# Minibinder variants against the PhiH1 repressor-like protein

Target, the PhiH1 repressor-like protein: MSTTAARETKMRRDADWMRQPTDDRILEVLREEGNMTPRAVSREGEYPRVDATRDYAGGRLRELCRYGLVERVDRGLYRLTDDGRAYLDEELDASELDPVSTDNS

Starting binder, 74 residues: SKREALKEALSIARDIADGEAVNAIDALLDIAKKYLSNSPEGKKIIKLIKEYKKDTKNFLLEDKIIEELEKLLQ

A model of the two together, with the target as the first chain:
């Protein structure tokens, strides 16, 4: 660790729309394990650090998808996006993301 | 009741989106037609479900349907 690194304290820059720690844990599982369903990341799966019901995990995955940190690759199947990786790596500020709109503006 | 129908529709829509209910689109549409047709918001949902039935690979329509149902249930 260099002197410069010791002065560059970086933390994930989350946002009010996120629900922590659940969102971080889901994104980490996607990075580590690949494409996942709500069932697989929930208490019904093998990742106890994501302490969520299947229904709650599904809702979180849809919200993460609306903000572009994950993407749907099939019905109920999600993967981490480049933005999701950048967020986990402290290179992206989630509060600056715009969600996909369903409203007629 | 209309509120109970809305909760059931939302549960079905979420299960479809989560890959837990493969052949439930017609049930979703039937509930929407029967209980939600009396408002502009409900008519919008019926239209979205009909469009989704024609293009079940359109996951944005899945998400729109869920979002509109959630708005009505608030």
């Amino acid at each position: 660790m260099s002197t410069t690194a010791a002065r560059e304290t970086k933390m994930r820059r989350d946002a009010d729309w996120m629900r922590q720690p659940t969102d971080d844990r889901i994104l980490e599982v996607l990075r580590e394990e690949g494409n996942m369903t709500p069932r697989a990341v929930s208490r019904e799966g093998e990742y106890p650090r994501v302490d969520a019901t299947r229904d709650y995990a599904g809702g979180r995955l849809r919200e993460l998808c609306r903000y572009g940190l994950v993407e749907r690759v099939d019905r109920g199947l999600y993967r981490l996006t480049d933005d999701g990786r950048a967020y986990l790596d402290e290179e992206l500020d989630a509060s600056e993301l715009d969600p996909v709109s369903t409203d007629n503006s | 009741s209309k509120r109970e129908a809305l909760k059931e529709a939302l549960s079905i829509a979420r299960d479809i989106a989560d890959g837990e209910a493969v052949n439930a689109i017609d049930a979703l549409l039937d509930i929407a037609k029967k209980y939600l047709s009396n408002s502009p918001e409900g008519k919008k949902i019926i239209k979205l479900i009909k469009e989704y039935k024609k293009d079940t690979k359109n996951f944005l329509l899945e998400d729109k349907i869920i979002e509109e149902l959630e708005k009505l249930l608030q």

The site is rich in arginine, and the starting binder meets it with acidic side chains. D18 in helix 1 pairs with target R62, and E20 in the following loop with target R39 and R54. In helix 4, E62, D63 and E67 share salt bridges to target R66, R72 and R75, while F59 lies against target R72, D74 and R75. Throughout, residues belong to the binder unless marked as the target's.

All structures and binding outcomes here are computed predictions, not measurements.

## E to Q at 20, K to R at 71

The variant carrying E to Q at position 20 and K to R at position 71 is predicted to underperform the starting design. E20 bridges to target R39 and R54, whereas K71 only grazes target T102 and D103. Losing the acid plausibly hurts, but the variant cannot be placed reliably and neither edit is isolated.

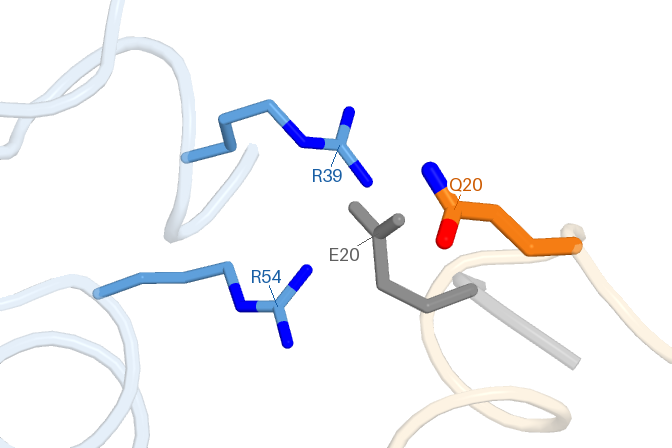
E to Q at position 20 near target R39 and R54, with the old side chain gray, the new one orange and target residues blue. Dashes in these pictures mark polar contacts in a single prediction; the description keeps to bonds found in a majority of the models.

## K to Q at 64, E to L at 68

K to Q at position 64 with E to L at position 68 likely makes a far better binder than the start. Neither original helix 4 residue has a lasting contact. Q64 now rests on target T102 and makes a backbone hydrogen bond with target N104, which L68 brushes. Engaging the target's C-terminal tail may explain the gain, and both edits are carried forward.

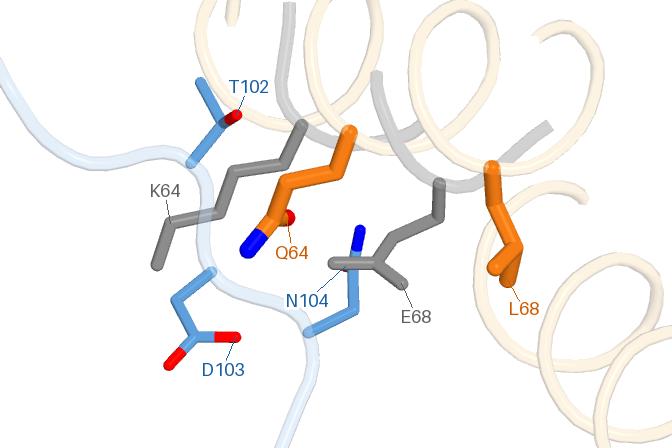
K to Q at position 64 and E to L at position 68, near target T102, D103 and N104.

## K to Y at 57

K to Y at position 57 is predicted to be affinity-enhancing. This loop residue trades a salt bridge with target D74 for a hydrogen bond, and E62 regains a bridge to target R72. A neutral donor may suit an acid flanked by arginines better than a positive lysine does. Y57 joins the best design so far.

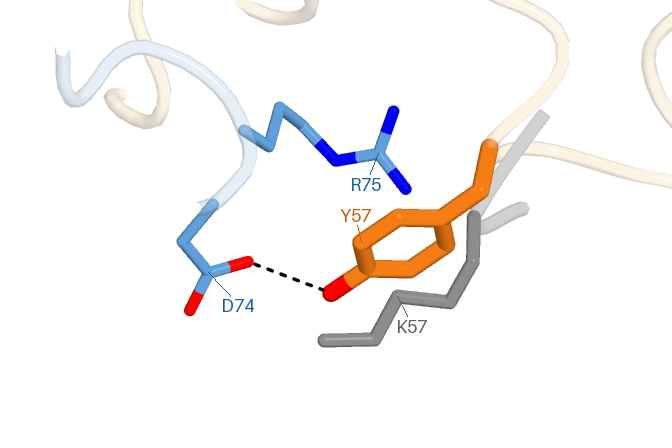
K to Y at position 57, near target D74 and R75.

## F to I at 59, E to D at 67

The variant with F to I at position 59 and E to D at position 67 shows far poorer predicted binding. F59 covers target R72 and R75, but I59 reaches only the former. D67 touches target T102 without the hydrogen bonds E67 makes to target T102 and N104. Both replacements seem too short, and neither is kept.

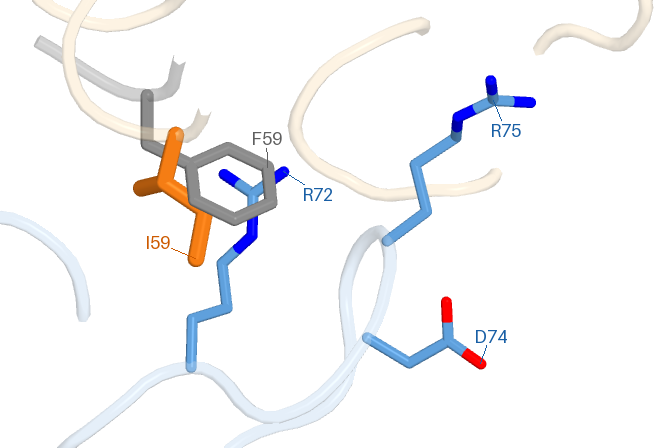
F to I at position 59, near target R72, D74 and R75.

## Y to E at 57

With Y to E at position 57, the binder's modelled hold loosens. The hydrogen bond to target D74 disappears, and E57 only skims target R75. A carboxylate cannot stand in for a hydroxyl donor, which probably accounts for the loss. Y57 stays.

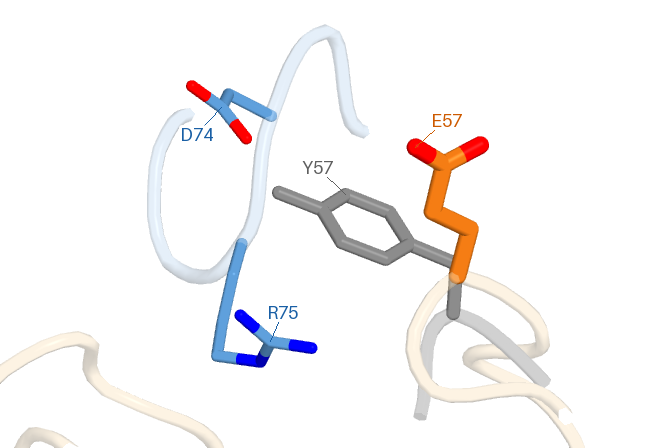
Y to E at position 57, near target D74 and R75.

## Y to E at 52, Y to F at 57

Carrying Y to E at position 52 and Y to F at position 57, the binder is expected to fall far short of the best design so far. In helix 3, E52 replaces a hydrogen bond to target R75 with a salt bridge, while F57, lacking the hydroxyl, lets go of target D74. The new charge pair apparently cannot make up for the two tyrosines.

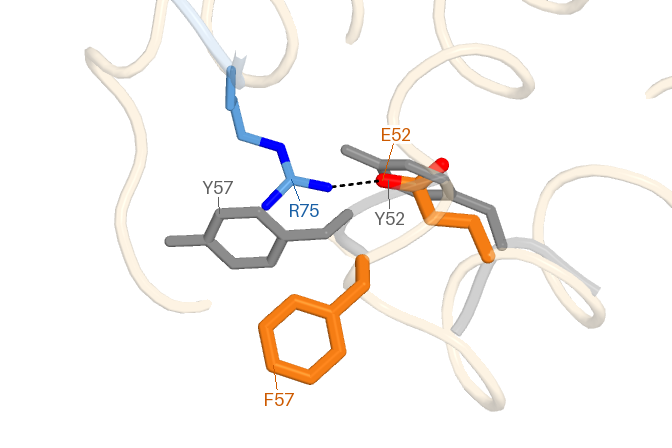
Y to F at position 57 and Y to E at position 52 near target R75, with the old binder laid onto the new pose.

## G to E at 19, Y to D at 57

G to E at position 19 with Y to D at position 57 likely gives a far poorer binder. G19 sits close to target R75 and G76, where a side chain may crowd the loop, and D57 lacks the donor that Y57 offers target D74. With no dependable pose for the variant, both explanations are tentative.

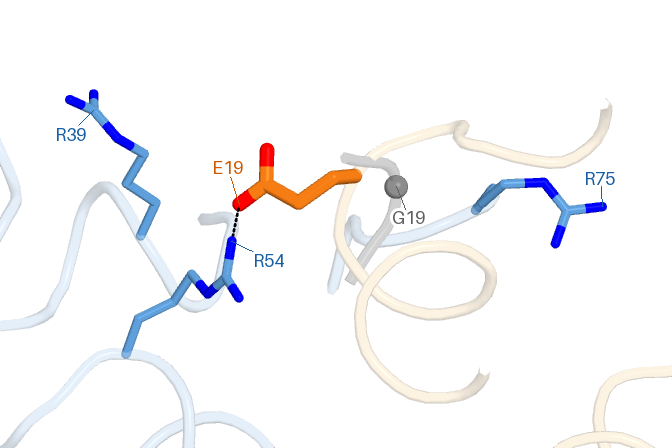
G to E at position 19, near target R39, R54 and R75.

## Q to G at 64

Q to G at position 64 is computed to be strongly affinity-reducing. Q64 lies against target T102 and N104 and hydrogen bonds with both, while glycine holds neither. This single edit shows that the position matters, probably through its grip on the tail, though glycine may also destabilize helix 4.

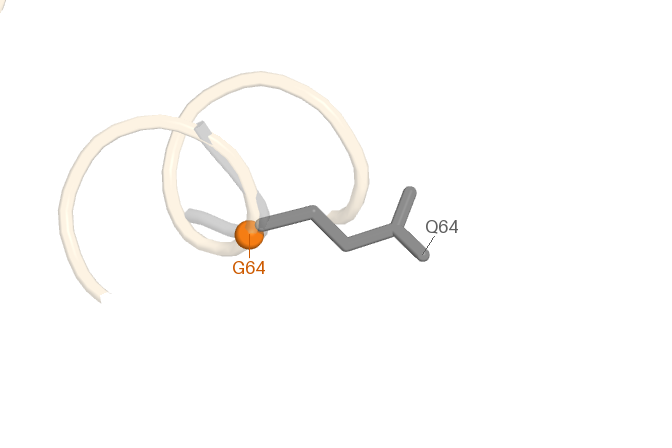
Q to G at position 64, with the old binder laid onto the new pose.

## Y to E at 57, F to Y at 59

The variant with Y to E at position 57 and F to Y at position 59 shows better predicted binding. Y59 keeps the ring against target R72 and R75 and adds a hydrogen bond to the latter's backbone. E57 again gives up target D74. Since E57 alone is unfavorable, the gain points to the Y59 hydroxyl. Both edits are carried forward.

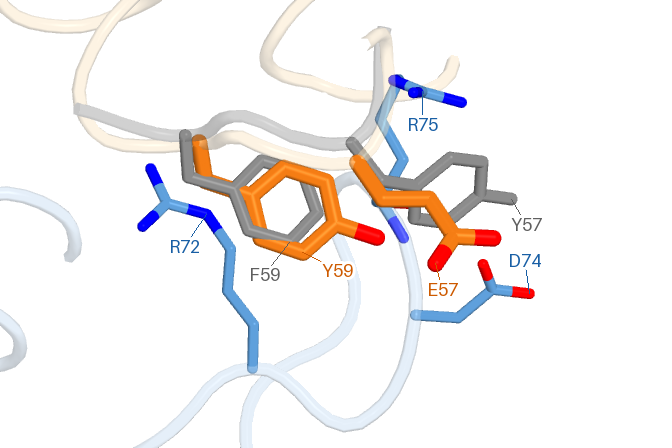
F to Y at position 59 and Y to E at position 57, near target R72, D74 and R75.

## R to Y at 14, Y to E at 59

With R to Y at position 14 and Y to E at position 59, the predicted hold loosens sharply. The edits remove the helix 1 charge that pairs with target D55 and the ring that spans target R72 and R75. Either loss could matter, but the variant's placement is too uncertain to say.

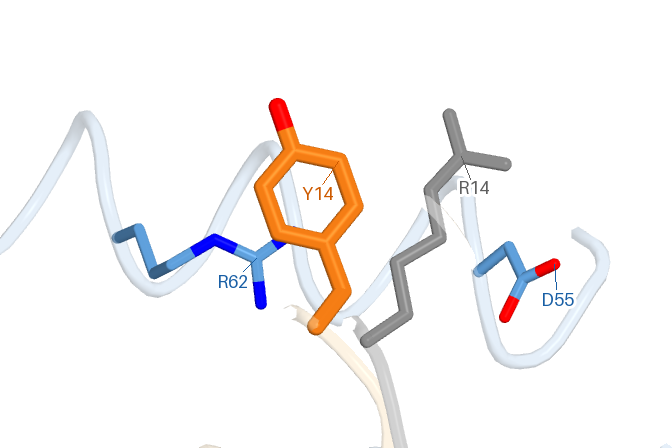
R to Y at position 14, near target D55 and R62.

## K to Q at 44, E to L at 62

The binder carrying K to Q at position 44 and E to L at position 62 is predicted to trail the best design so far by a wide margin. K44 in helix 3 hydrogen bonds to the backbone of target N104, which Q44 hardly reaches. L62 forfeits the salt bridges to target R72 and R75. Leucine seems ill suited to that charged patch, though either edit may be responsible.

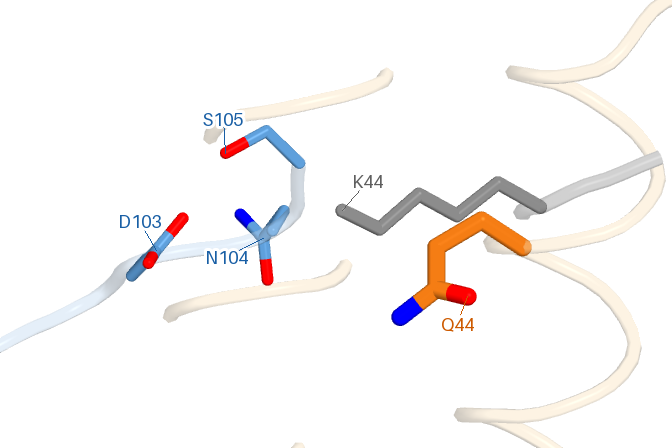
K to Q at position 44, near target D103, N104 and S105.

## Y to E at 52, L to S at 60

Y to E at position 52 with L to S at position 60 likely yields a much poorer binder. E52 again swaps a hydrogen bond for a salt bridge to target R75. Small, polar S60 loses the leucine's packing against target V100 and T102, and the pose shifts. That nonpolar contact may help seat the binder, but its effect is not isolated.

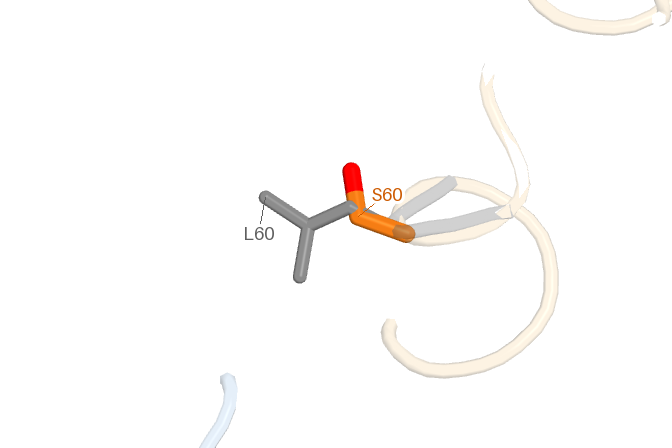
L to S at position 60, with the old binder laid onto the new pose.

## R to K at 14, Q to N at 64

Together, R to K at position 14 and Q to N at position 64 are predicted to be strongly affinity-reducing. K14 keeps the salt bridge to target D55 but not the packing. N64 still meets target T102 but loses target N104. Both edits conserve the chemistry, suggesting that reach and shape count too.

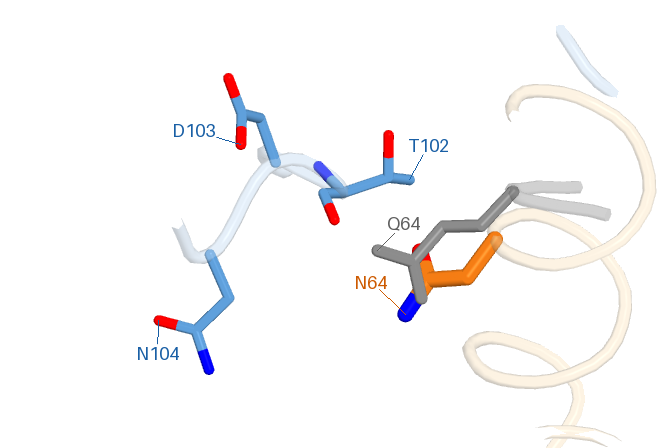
Q to N at position 64, near target T102, D103 and N104.

## T to P at 56, Q to R at 64

The variant with T to P at position 56 and Q to R at position 64 shows far poorer computed binding. P56 preserves the loop's backbone hydrogen bond to target R75, although Y59 loses its own bond there. R64 retains target T102 but not target N104, so a longer side chain appears to be no substitute for glutamine's amide. The proline may contribute as well.

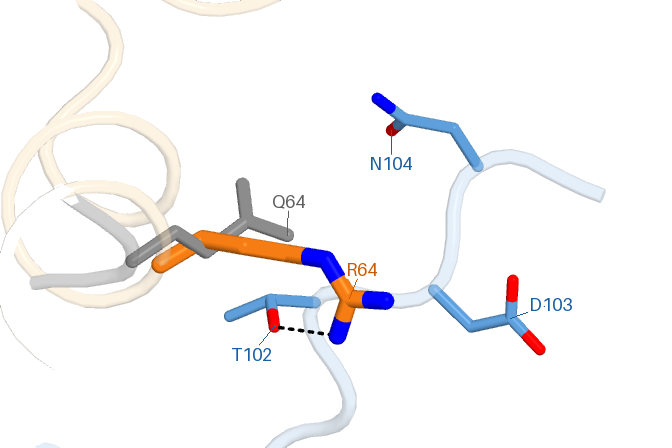
Q to R at position 64, near target T102, D103 and N104.

## G to T at 19, E to F at 20

With G to T at position 19 and E to F at position 20, the modelled hold weakens greatly. Threonine adds bulk near target R75 and G76, and phenylalanine cannot replace the salt bridge to target R39. No trustworthy pose emerges, so these reasons rest on the old contacts alone.

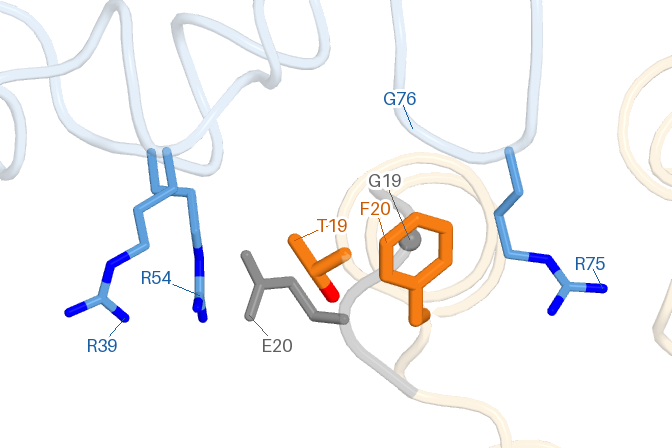
E to F at position 20 and G to T at position 19, near target R39, R54, R75 and G76.

## T to W at 56

The binder carrying T to W at position 56 is expected to bind far less well than the best design so far. Its backbone bond to target R75 survives, but Y59 loses its hydrogen bond and R14 leaves target D55 to lie against the like-charged target R62. The local contact does not explain the drop; the bulky ring may disturb how the binder sits.

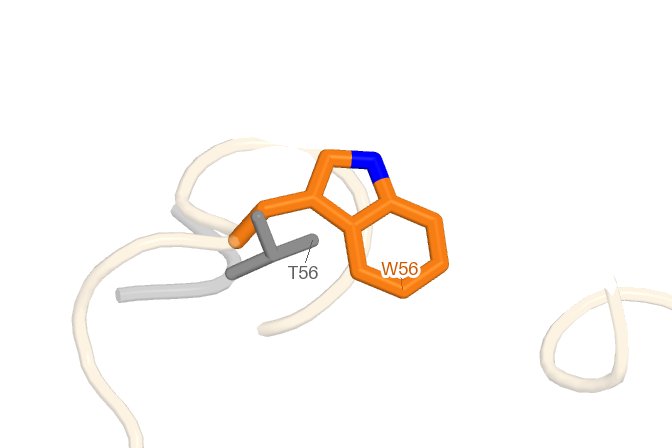
T to W at position 56, with the old binder laid onto the new pose.

## R to K at 14, L to N at 48

R to K at position 14 with L to N at position 48 likely makes a far poorer binder. K14 again pairs with target D55 without packing, and L60 loses target V100 and T102. Neither residue at position 48 has a stable target contact, so asparagine may act indirectly by unsettling helix 3.

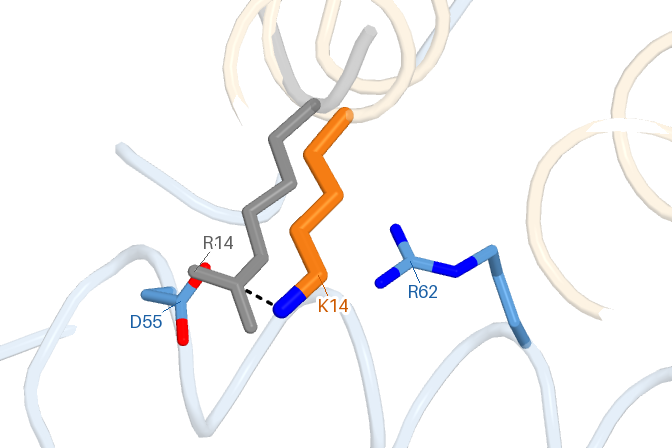
R to K at position 14, near target D55 and R62.

## The resulting design

The best design overall: SKREALKEALSIARDIADGEAVNAIDALLDIAKKYLSNSPEGKKIIKLIKEYKKDTENYLLEDQIIELLEKLLQ

It differs from the start by E57, Y59, Q64 and L68, and is predicted to bind far better, with a confidently modelled interface.

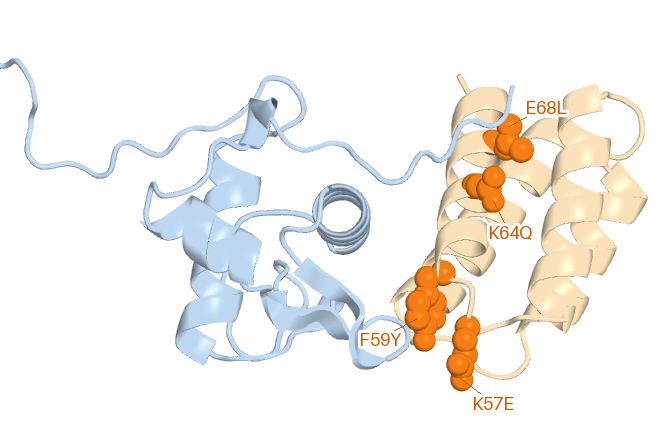
The whole final complex, with the target pale blue, the binder pale orange and side chains that differ from the start as orange spheres.

## What this target wants

The predictions favor acids facing the target's arginines: D15, D18 and E20 toward target R39, R54 and R62, and E62, D63 and E67 toward target R66, R72 and R75. Around target R75 they also favor rings with hydrogen-bond donors, most clearly Y59 and more tentatively Y52. On the target's tail they favor glutamine at position 64, supported by nonpolar L60 and long, polar K44. R14 supplies the partner for target D55.

Tyrosine is the preferred residue among the single edits at position 57, and its combination with Y59 remains untested. The predictions argue directly against glycine at position 64 and tryptophan at position 56. Paired edits also caution against enlarging G19, removing the charge of E20 or E62, shortening contact residues, making L48 polar, or trading an aromatic ring for an acid merely because an arginine is near.